The target is the Activator of Hsp90 ATPase homologue 1/2-like C-terminal domain-containing protein from Mucilaginibacter.

Target sequence: MKDYEKSITVSNSSEEVYAAITQHIPDWWGDDFEGASAEVGDTYNIAFGNTKKTFEIIEAVPNKKVTWLCLKAYIDMDGLETKDEWVGTRIIWMISSNAESTQLTMLHQGLNKSVECYNICEPAWDYFMASIEAYLTIGTGTPYKKKVAKLEWEG

Starting minibinder, 89 residues: QKKLFKFEQYQKALLTFKRAQAKVKKGATKEAVAYTREKISQLSDEKLREKLLRQVDKLEENINNPEKLQELLAKQIETAEQERNEYWP

Every structure here is predicted, and every binding outcome is computed from those structures rather than measured.

## Round 1: position 76

The first substitution is glutamine 76 to tyrosine in the binder's fourth helix, where the glutamine has no consistent contact with the target. Think of it as a large upgrade to predicted binding, and it carries forward.

Tyr76 lies against target Trp153. Binder Phe17 and Gln55 now meet that tryptophan too, and binder Arg54 hydrogen-bonds to the backbone of target Gly155. The added ring probably helps form a pocket that holds the target's C-terminal tail.

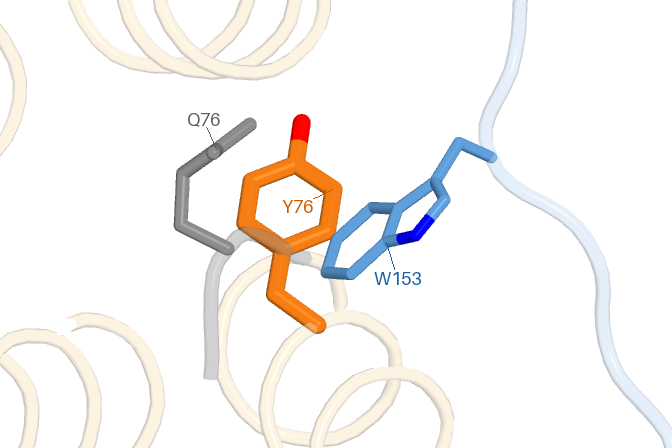
Glutamine 76 to tyrosine beside target Trp153, with the old side chain gray, the new one orange and the target blue. These views use one predicted model apiece and draw its polar contacts as dashes; the text follows the consensus of the predictions, so the two can differ.

## Round 2: position 58

Next is lysine 58 to glutamate in binder helix 3. The lysine rests against target Glu154 and forms a salt bridge with it. What happens to predicted binding is that it goes down, so the lysine stays.

Glu58 finds no lasting partner, and binder Phe17, Lys51 and Leu52 lose target Trp153, although new contacts appear elsewhere. Replacing an attractive charge pair with two acids likely pushes the tail away.

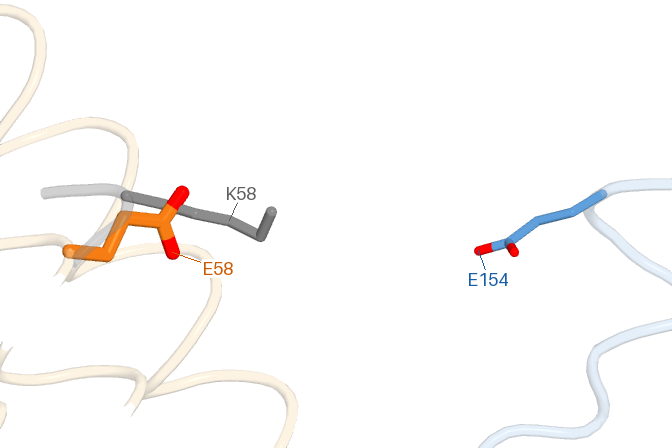
Lysine 58 to glutamate, shown with target Glu154.

## Round 3: position 75

Lysine 75 to tyrosine changes a binder helix 4 residue that only grazes target Leu151. The model says this weakens the interface, and it is dropped.

Tyr75 makes no dependable contact, and binder Phe17, Lys51 and Leu52 again come off target Trp153. The lysine's charge may help position the acidic tail, though its light contact alone does not explain the loss.

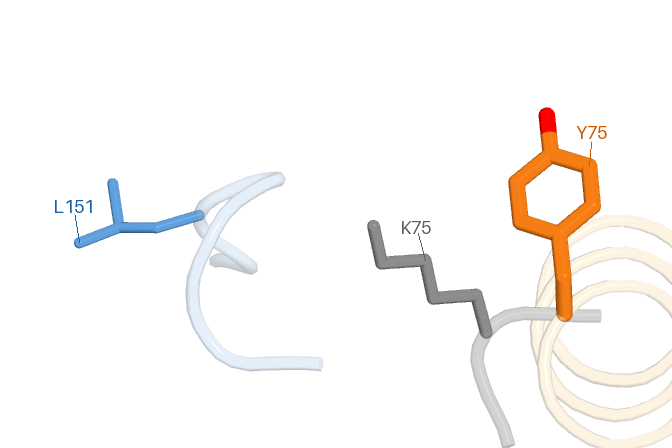
Lysine 75 to tyrosine, shown with target Leu151.

## Round 4: position 81

Glutamate 81 to glutamine removes a charge from binder helix 4. In the best design so far, Glu81 just brushes target Lys145 and Val148. Think of this as roughly neutral for predicted binding; it is not adopted.

Gln81 brushes the same pair, while binder Asn85 stops packing against target Tyr144. The charge seems to contribute little in this setting.

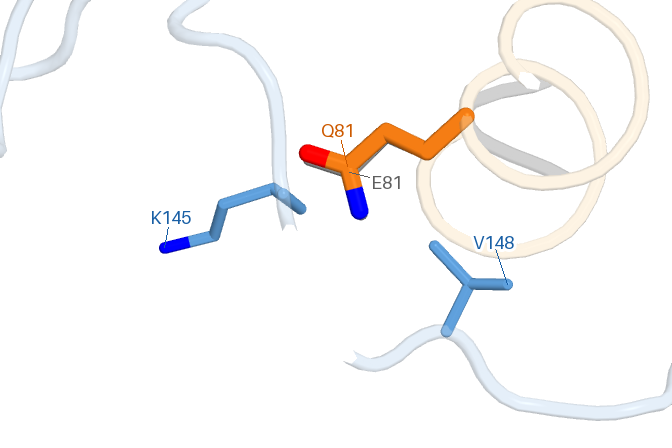
Glutamate 81 to glutamine near target Lys145 and Val148.

## Round 5: position 11

In binder helix 1, glutamine 11 to valine replaces a side chain that leans on target Tyr127 and hydrogen-bonds to target Thr142. What happens to modelled binding is that it falls sharply, and Gln11 is retained.

The binder can no longer be placed reliably, so there are no new contacts to interpret. Valine is shorter and has no side-chain hydrogen-bonding group, so it plausibly cannot bridge the two target residues.

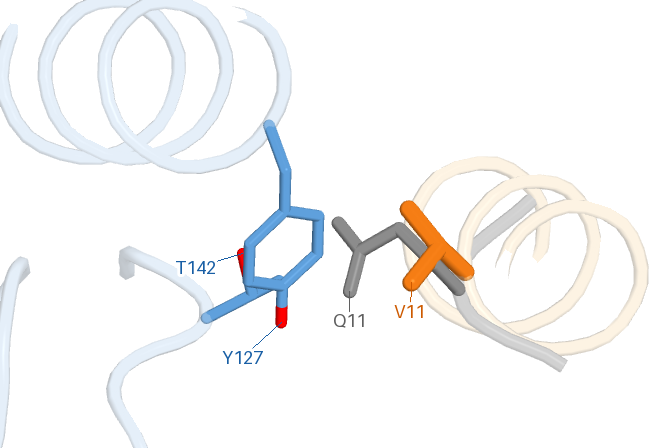
Glutamine 11 to valine, with target Tyr127 and Thr142.

## Round 6: position 79

Threonine 79 to isoleucine alters binder helix 4 where it meets target Leu151, Glu152 and Trp153. The model says this strengthens the interface, making it the best design so far.

Ile79 touches the same three residues. Binder Gln82 gains target Ala149, while binder Ala80 and Asn85 lose their packing with target Trp153 and Tyr144, respectively. Isoleucine keeps threonine's branched shape but is larger and nonpolar, which probably suits the neighbouring leucine and tryptophan.

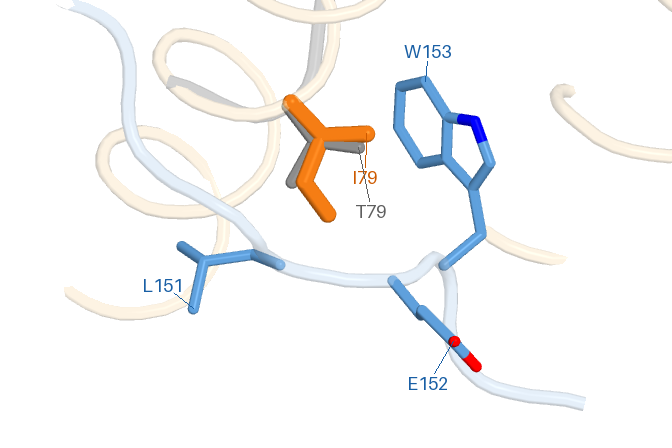
Threonine 79 to isoleucine beside target Leu151, Glu152 and Trp153.

## Round 7: position 15

Leucine 15 to lysine changes a binder helix 1 residue that sits against target Thr142. Think of this as a major downgrade to predicted binding, so Leu15 remains.

The prediction yields no trustworthy arrangement of the complex. One possible reason is that lysine brings a charge into a partly buried spot, where it must shed water without gaining a partner.

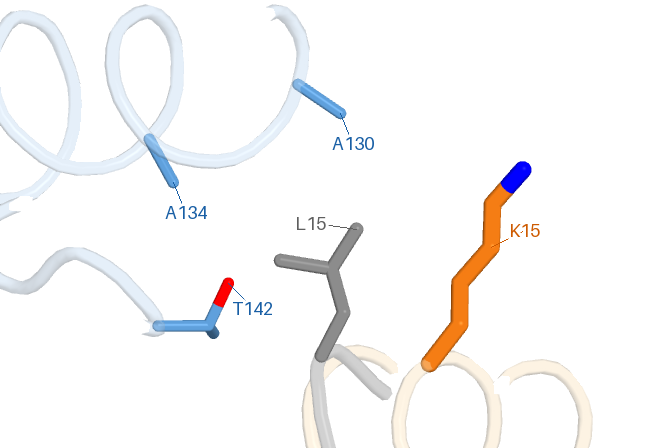
Leucine 15 to lysine, with target Ala130, Ala134 and Thr142.

## Round 8: position 82

Now comes glutamine 82 to isoleucine in binder helix 4. The glutamine lies along target Val148, Ala149 and Lys150 and hydrogen-bonds to the backbone of Lys150 and Leu151. What happens to computed binding is that it drops, and the glutamine is kept.

Ile82 touches target Val148, Lys150 and Leu151 but cannot make those hydrogen bonds. Binder Leu15 also loses target Thr142, and new polar contacts elsewhere do not compensate. This exposed stretch of backbone appears to need a polar partner.

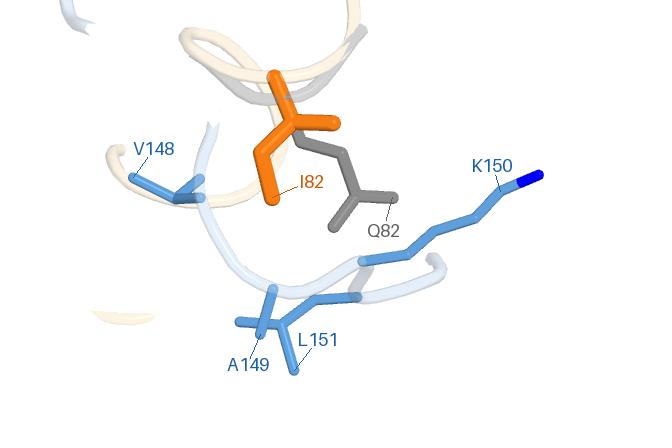
Glutamine 82 to isoleucine alongside target Val148, Ala149, Lys150 and Leu151.

## Round 9: position 19

Arginine 19 to tyrosine replaces a binder helix 1 residue that contacts target Ile138. The model says the interface gets stronger, and the substitution joins the best design so far.

Tyr19 covers both Ala134 and Ile138 on the target helix. Binder Glu81 gains a salt bridge to target Lys145, while binder Gln82 loses target Ala149. A flat ring likely fits this nonpolar patch better than a flexible, charged arginine.

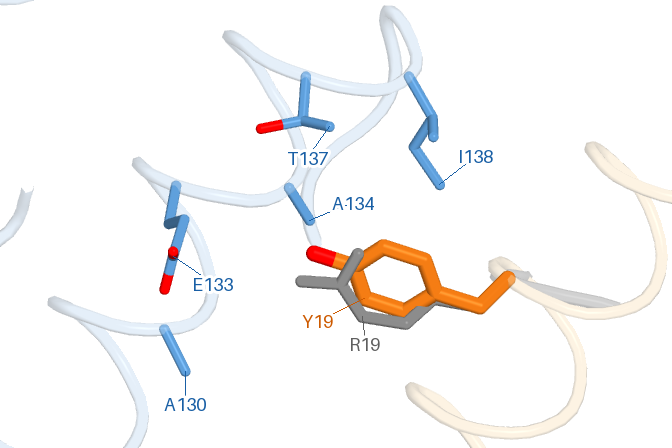
Arginine 19 to tyrosine, with target Ala130, Glu133, Ala134, Thr137 and Ile138.

## Round 10: position 76

Tyrosine 76 to glutamine restores the binder's starting residue, removing the ring that rests on target Trp153. Think of the reversal as a downgrade to expected binding; Tyr76 stays.

Gln76 has no stable contact, and binder Phe17, Leu52 and Gln55 all lose target Trp153. This supports the idea that the tyrosine organizes the pocket, even with Ile79 and Tyr19 present in the binder.

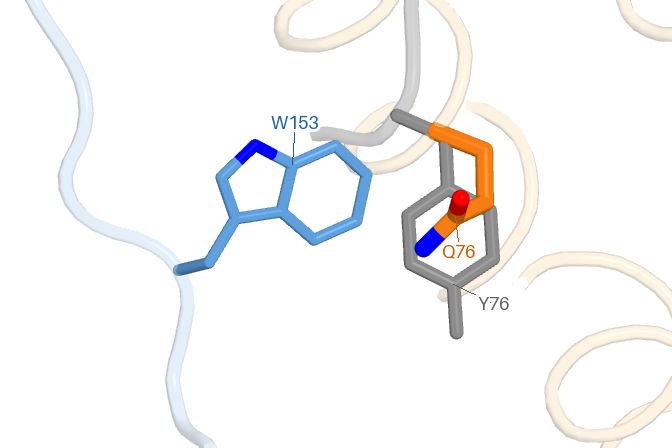
Tyrosine 76 to glutamine beside target Trp153.

## Round 11: position 22

Alanine 22 to lysine lengthens a binder helix 1 side chain that touches target Ile138. What happens to predicted binding is that it declines, so the alanine is kept.

Lys22 still touches Ile138 and no other contacts change, leaving the result unexplained. Lysine's length or positive charge may be unwelcome here.

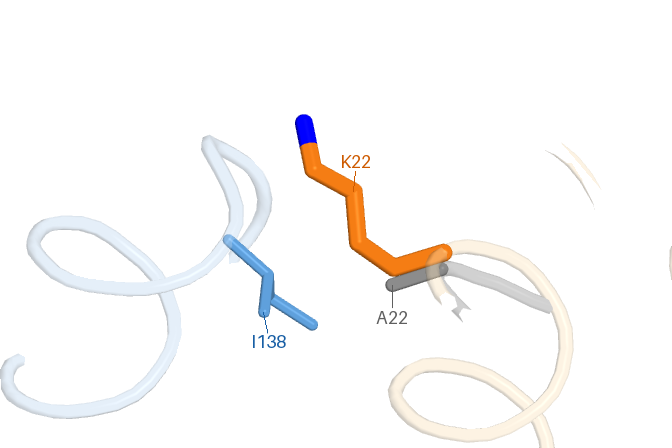
Alanine 22 to lysine next to target Ile138.

## Round 12: position 79

Isoleucine 79 to tyrosine puts a ring where binder helix 4 fits against target Leu151, Glu152 and Trp153. The model says this loosens the interface, and Ile79 remains.

Tyr79 contacts and hydrogen-bonds to Trp153 but gives up the other two residues. Binder Phe17 also loses target Trp153, and binder Lys58 stops packing against target Glu154. The ring is probably too bulky for a site where threonine and isoleucine both reach all three neighbours.

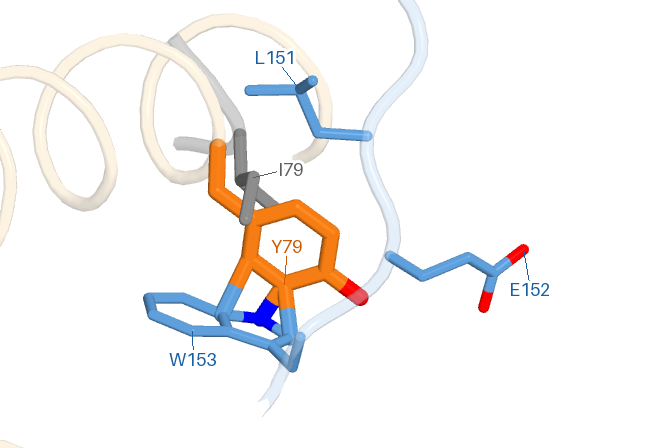
Isoleucine 79 to tyrosine, with target Leu151, Glu152 and Trp153.

## Round 13: position 85

Asparagine 85 to threonine changes a binder helix 4 residue that hydrogen-bonds to the backbone of target Lys145. Think of it as about neutral for modelled binding, and Asn85 is retained.

Thr85 only skims target Lys145 and Val148, while binder Gln82 regains target Ala149. The hydrogen bond may be worth little, or the recovered contact may offset its loss.

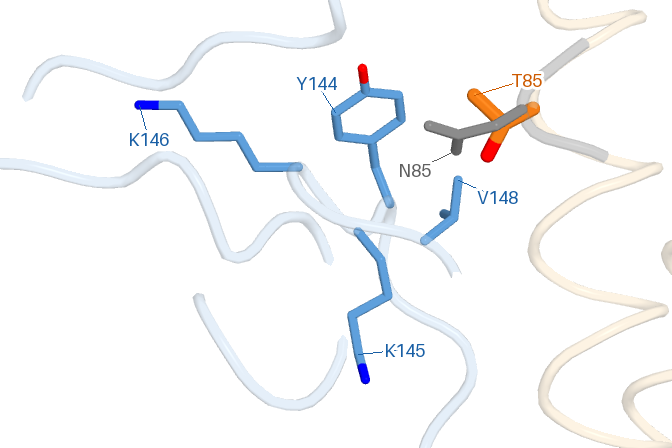
Asparagine 85 to threonine near target Tyr144, Lys145, Lys146 and Val148.

## Round 14: position 8

Glutamate 8 to isoleucine replaces a binder helix 1 residue that both lies against and hydrogen-bonds to target Tyr127. What happens to computed binding is that it goes down, so Glu8 stays.

Ile8 keeps the packing without the hydrogen bond. Binder Leu4 and Lys12 pick up target Pro123 and Tyr127, respectively, but the polar link apparently matters more than these additions.

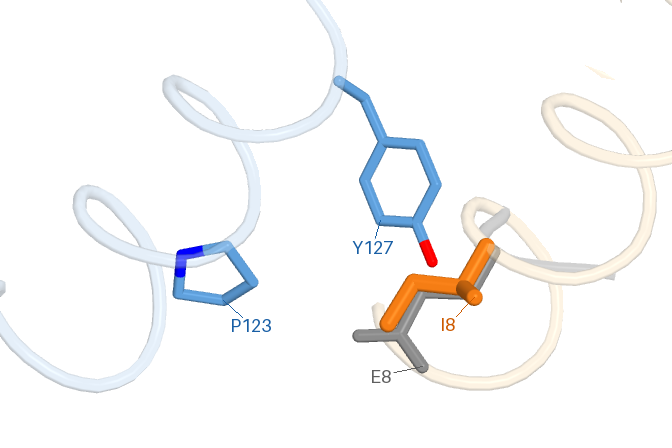
Glutamate 8 to isoleucine, with target Pro123 and Tyr127.

## Round 15: position 52

Leucine 52 to tryptophan enlarges a binder helix 3 residue in contact with target Trp153. The model says this weakens the interface, and it is discarded.

Trp52 still meets the target tryptophan, but binder Phe17 and Tyr76 no longer do, and binder Lys58 loses its packing with target Glu154. The larger ring likely crowds the tail out of position.

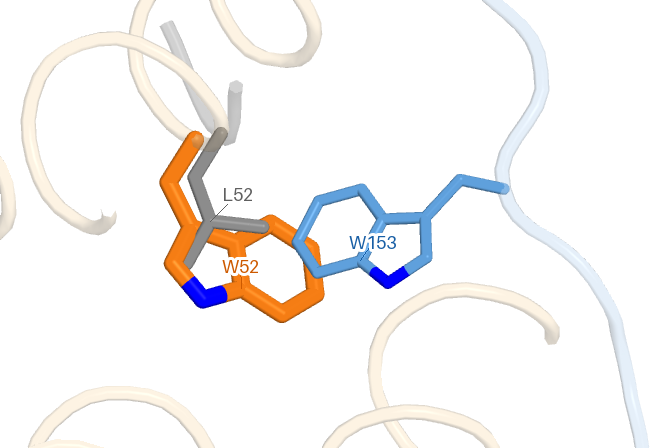
Leucine 52 to tryptophan beside target Trp153.

## Round 16: position 88

Tryptophan 88 to tyrosine changes the binder's C-terminal loop, where the tryptophan nestles among target Phe48, Phe128 and Tyr144. Think of this as a step down in predicted binding; Trp88 is kept.

Tyr88 reaches the same three rings. Binder Asn85 gains target Tyr144, and binder Lys58 no longer rests against target Glu154. The smaller ring may fill this aromatic pocket less completely.

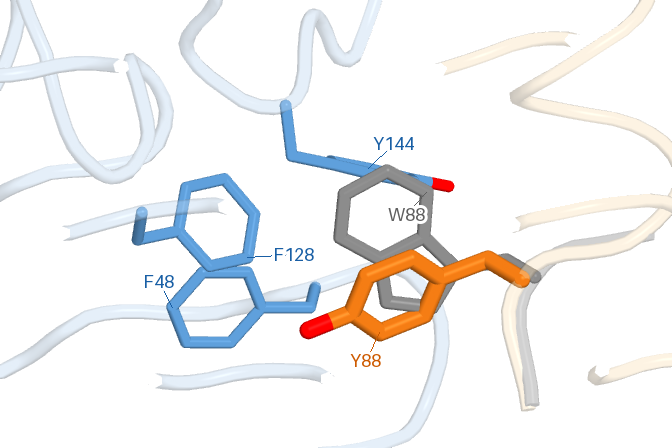
Tryptophan 88 to tyrosine among target Phe48, Phe128 and Tyr144.

## Round 17: position 22

Alanine 22 to aspartate puts an acid where binder helix 1 touches target Ile138. What happens to predicted binding is that it stays about the same, and Ala22 remains.

Asp22 keeps that contact, with nothing else changed. Since aspartate is tolerated and lysine is not, length or the sign of the charge may matter, but these rounds cannot separate the two.

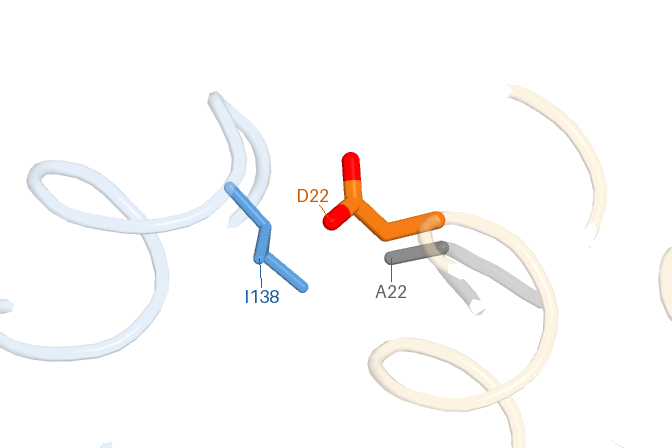
Alanine 22 to aspartate next to target Ile138.

## The final design and what the target wants

The overall best comes from round 9 and combines glutamine 76 to tyrosine, threonine 79 to isoleucine and arginine 19 to tyrosine. It is predicted to bind far better than the start, with a confidently modelled interface.

Final sequence: QKKLFKFEQYQKALLTFKYAQAKVKKGATKEAVAYTREKISQLSDEKLREKLLRQVDKLEENINNPEKLQELLAKYIEIAEQERNEYWP

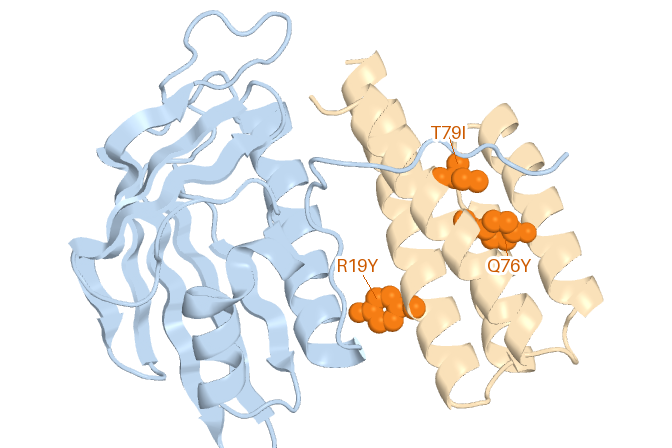
The final complex, with the target pale blue, the binder pale orange and the side chains that differ from the start as orange spheres.

The predictions favor a binder that cradles the target's tail. Around target Trp153, that means an aromatic Tyr76, a branched nonpolar Ile79 and a moderately sized Leu52, supported by Phe17. Binder Lys58 and Lys75 both form salt bridges with target Glu154 in the final model, and binder Gln82 holds the tail's backbone.

On binder helix 1, the predictions favor hydrogen bonds from Glu8 and Gln11 to target Tyr127 and Thr142, a nonpolar Leu15, and Tyr19 over target Ala134 and Ile138. Binder Trp88 is preferred to tyrosine in the target's aromatic pocket. There is some latitude at binder positions 22, 81 and 85, which tolerate aspartate, glutamine and threonine, respectively.

The largest predicted losses come from valine at binder position 11 and lysine at 15. The models also argue against trading hydrogen bonds for nonpolar contact at 8 or 82, an acid at 58, lysine at 22, and bulky rings at 52, 75 or 79.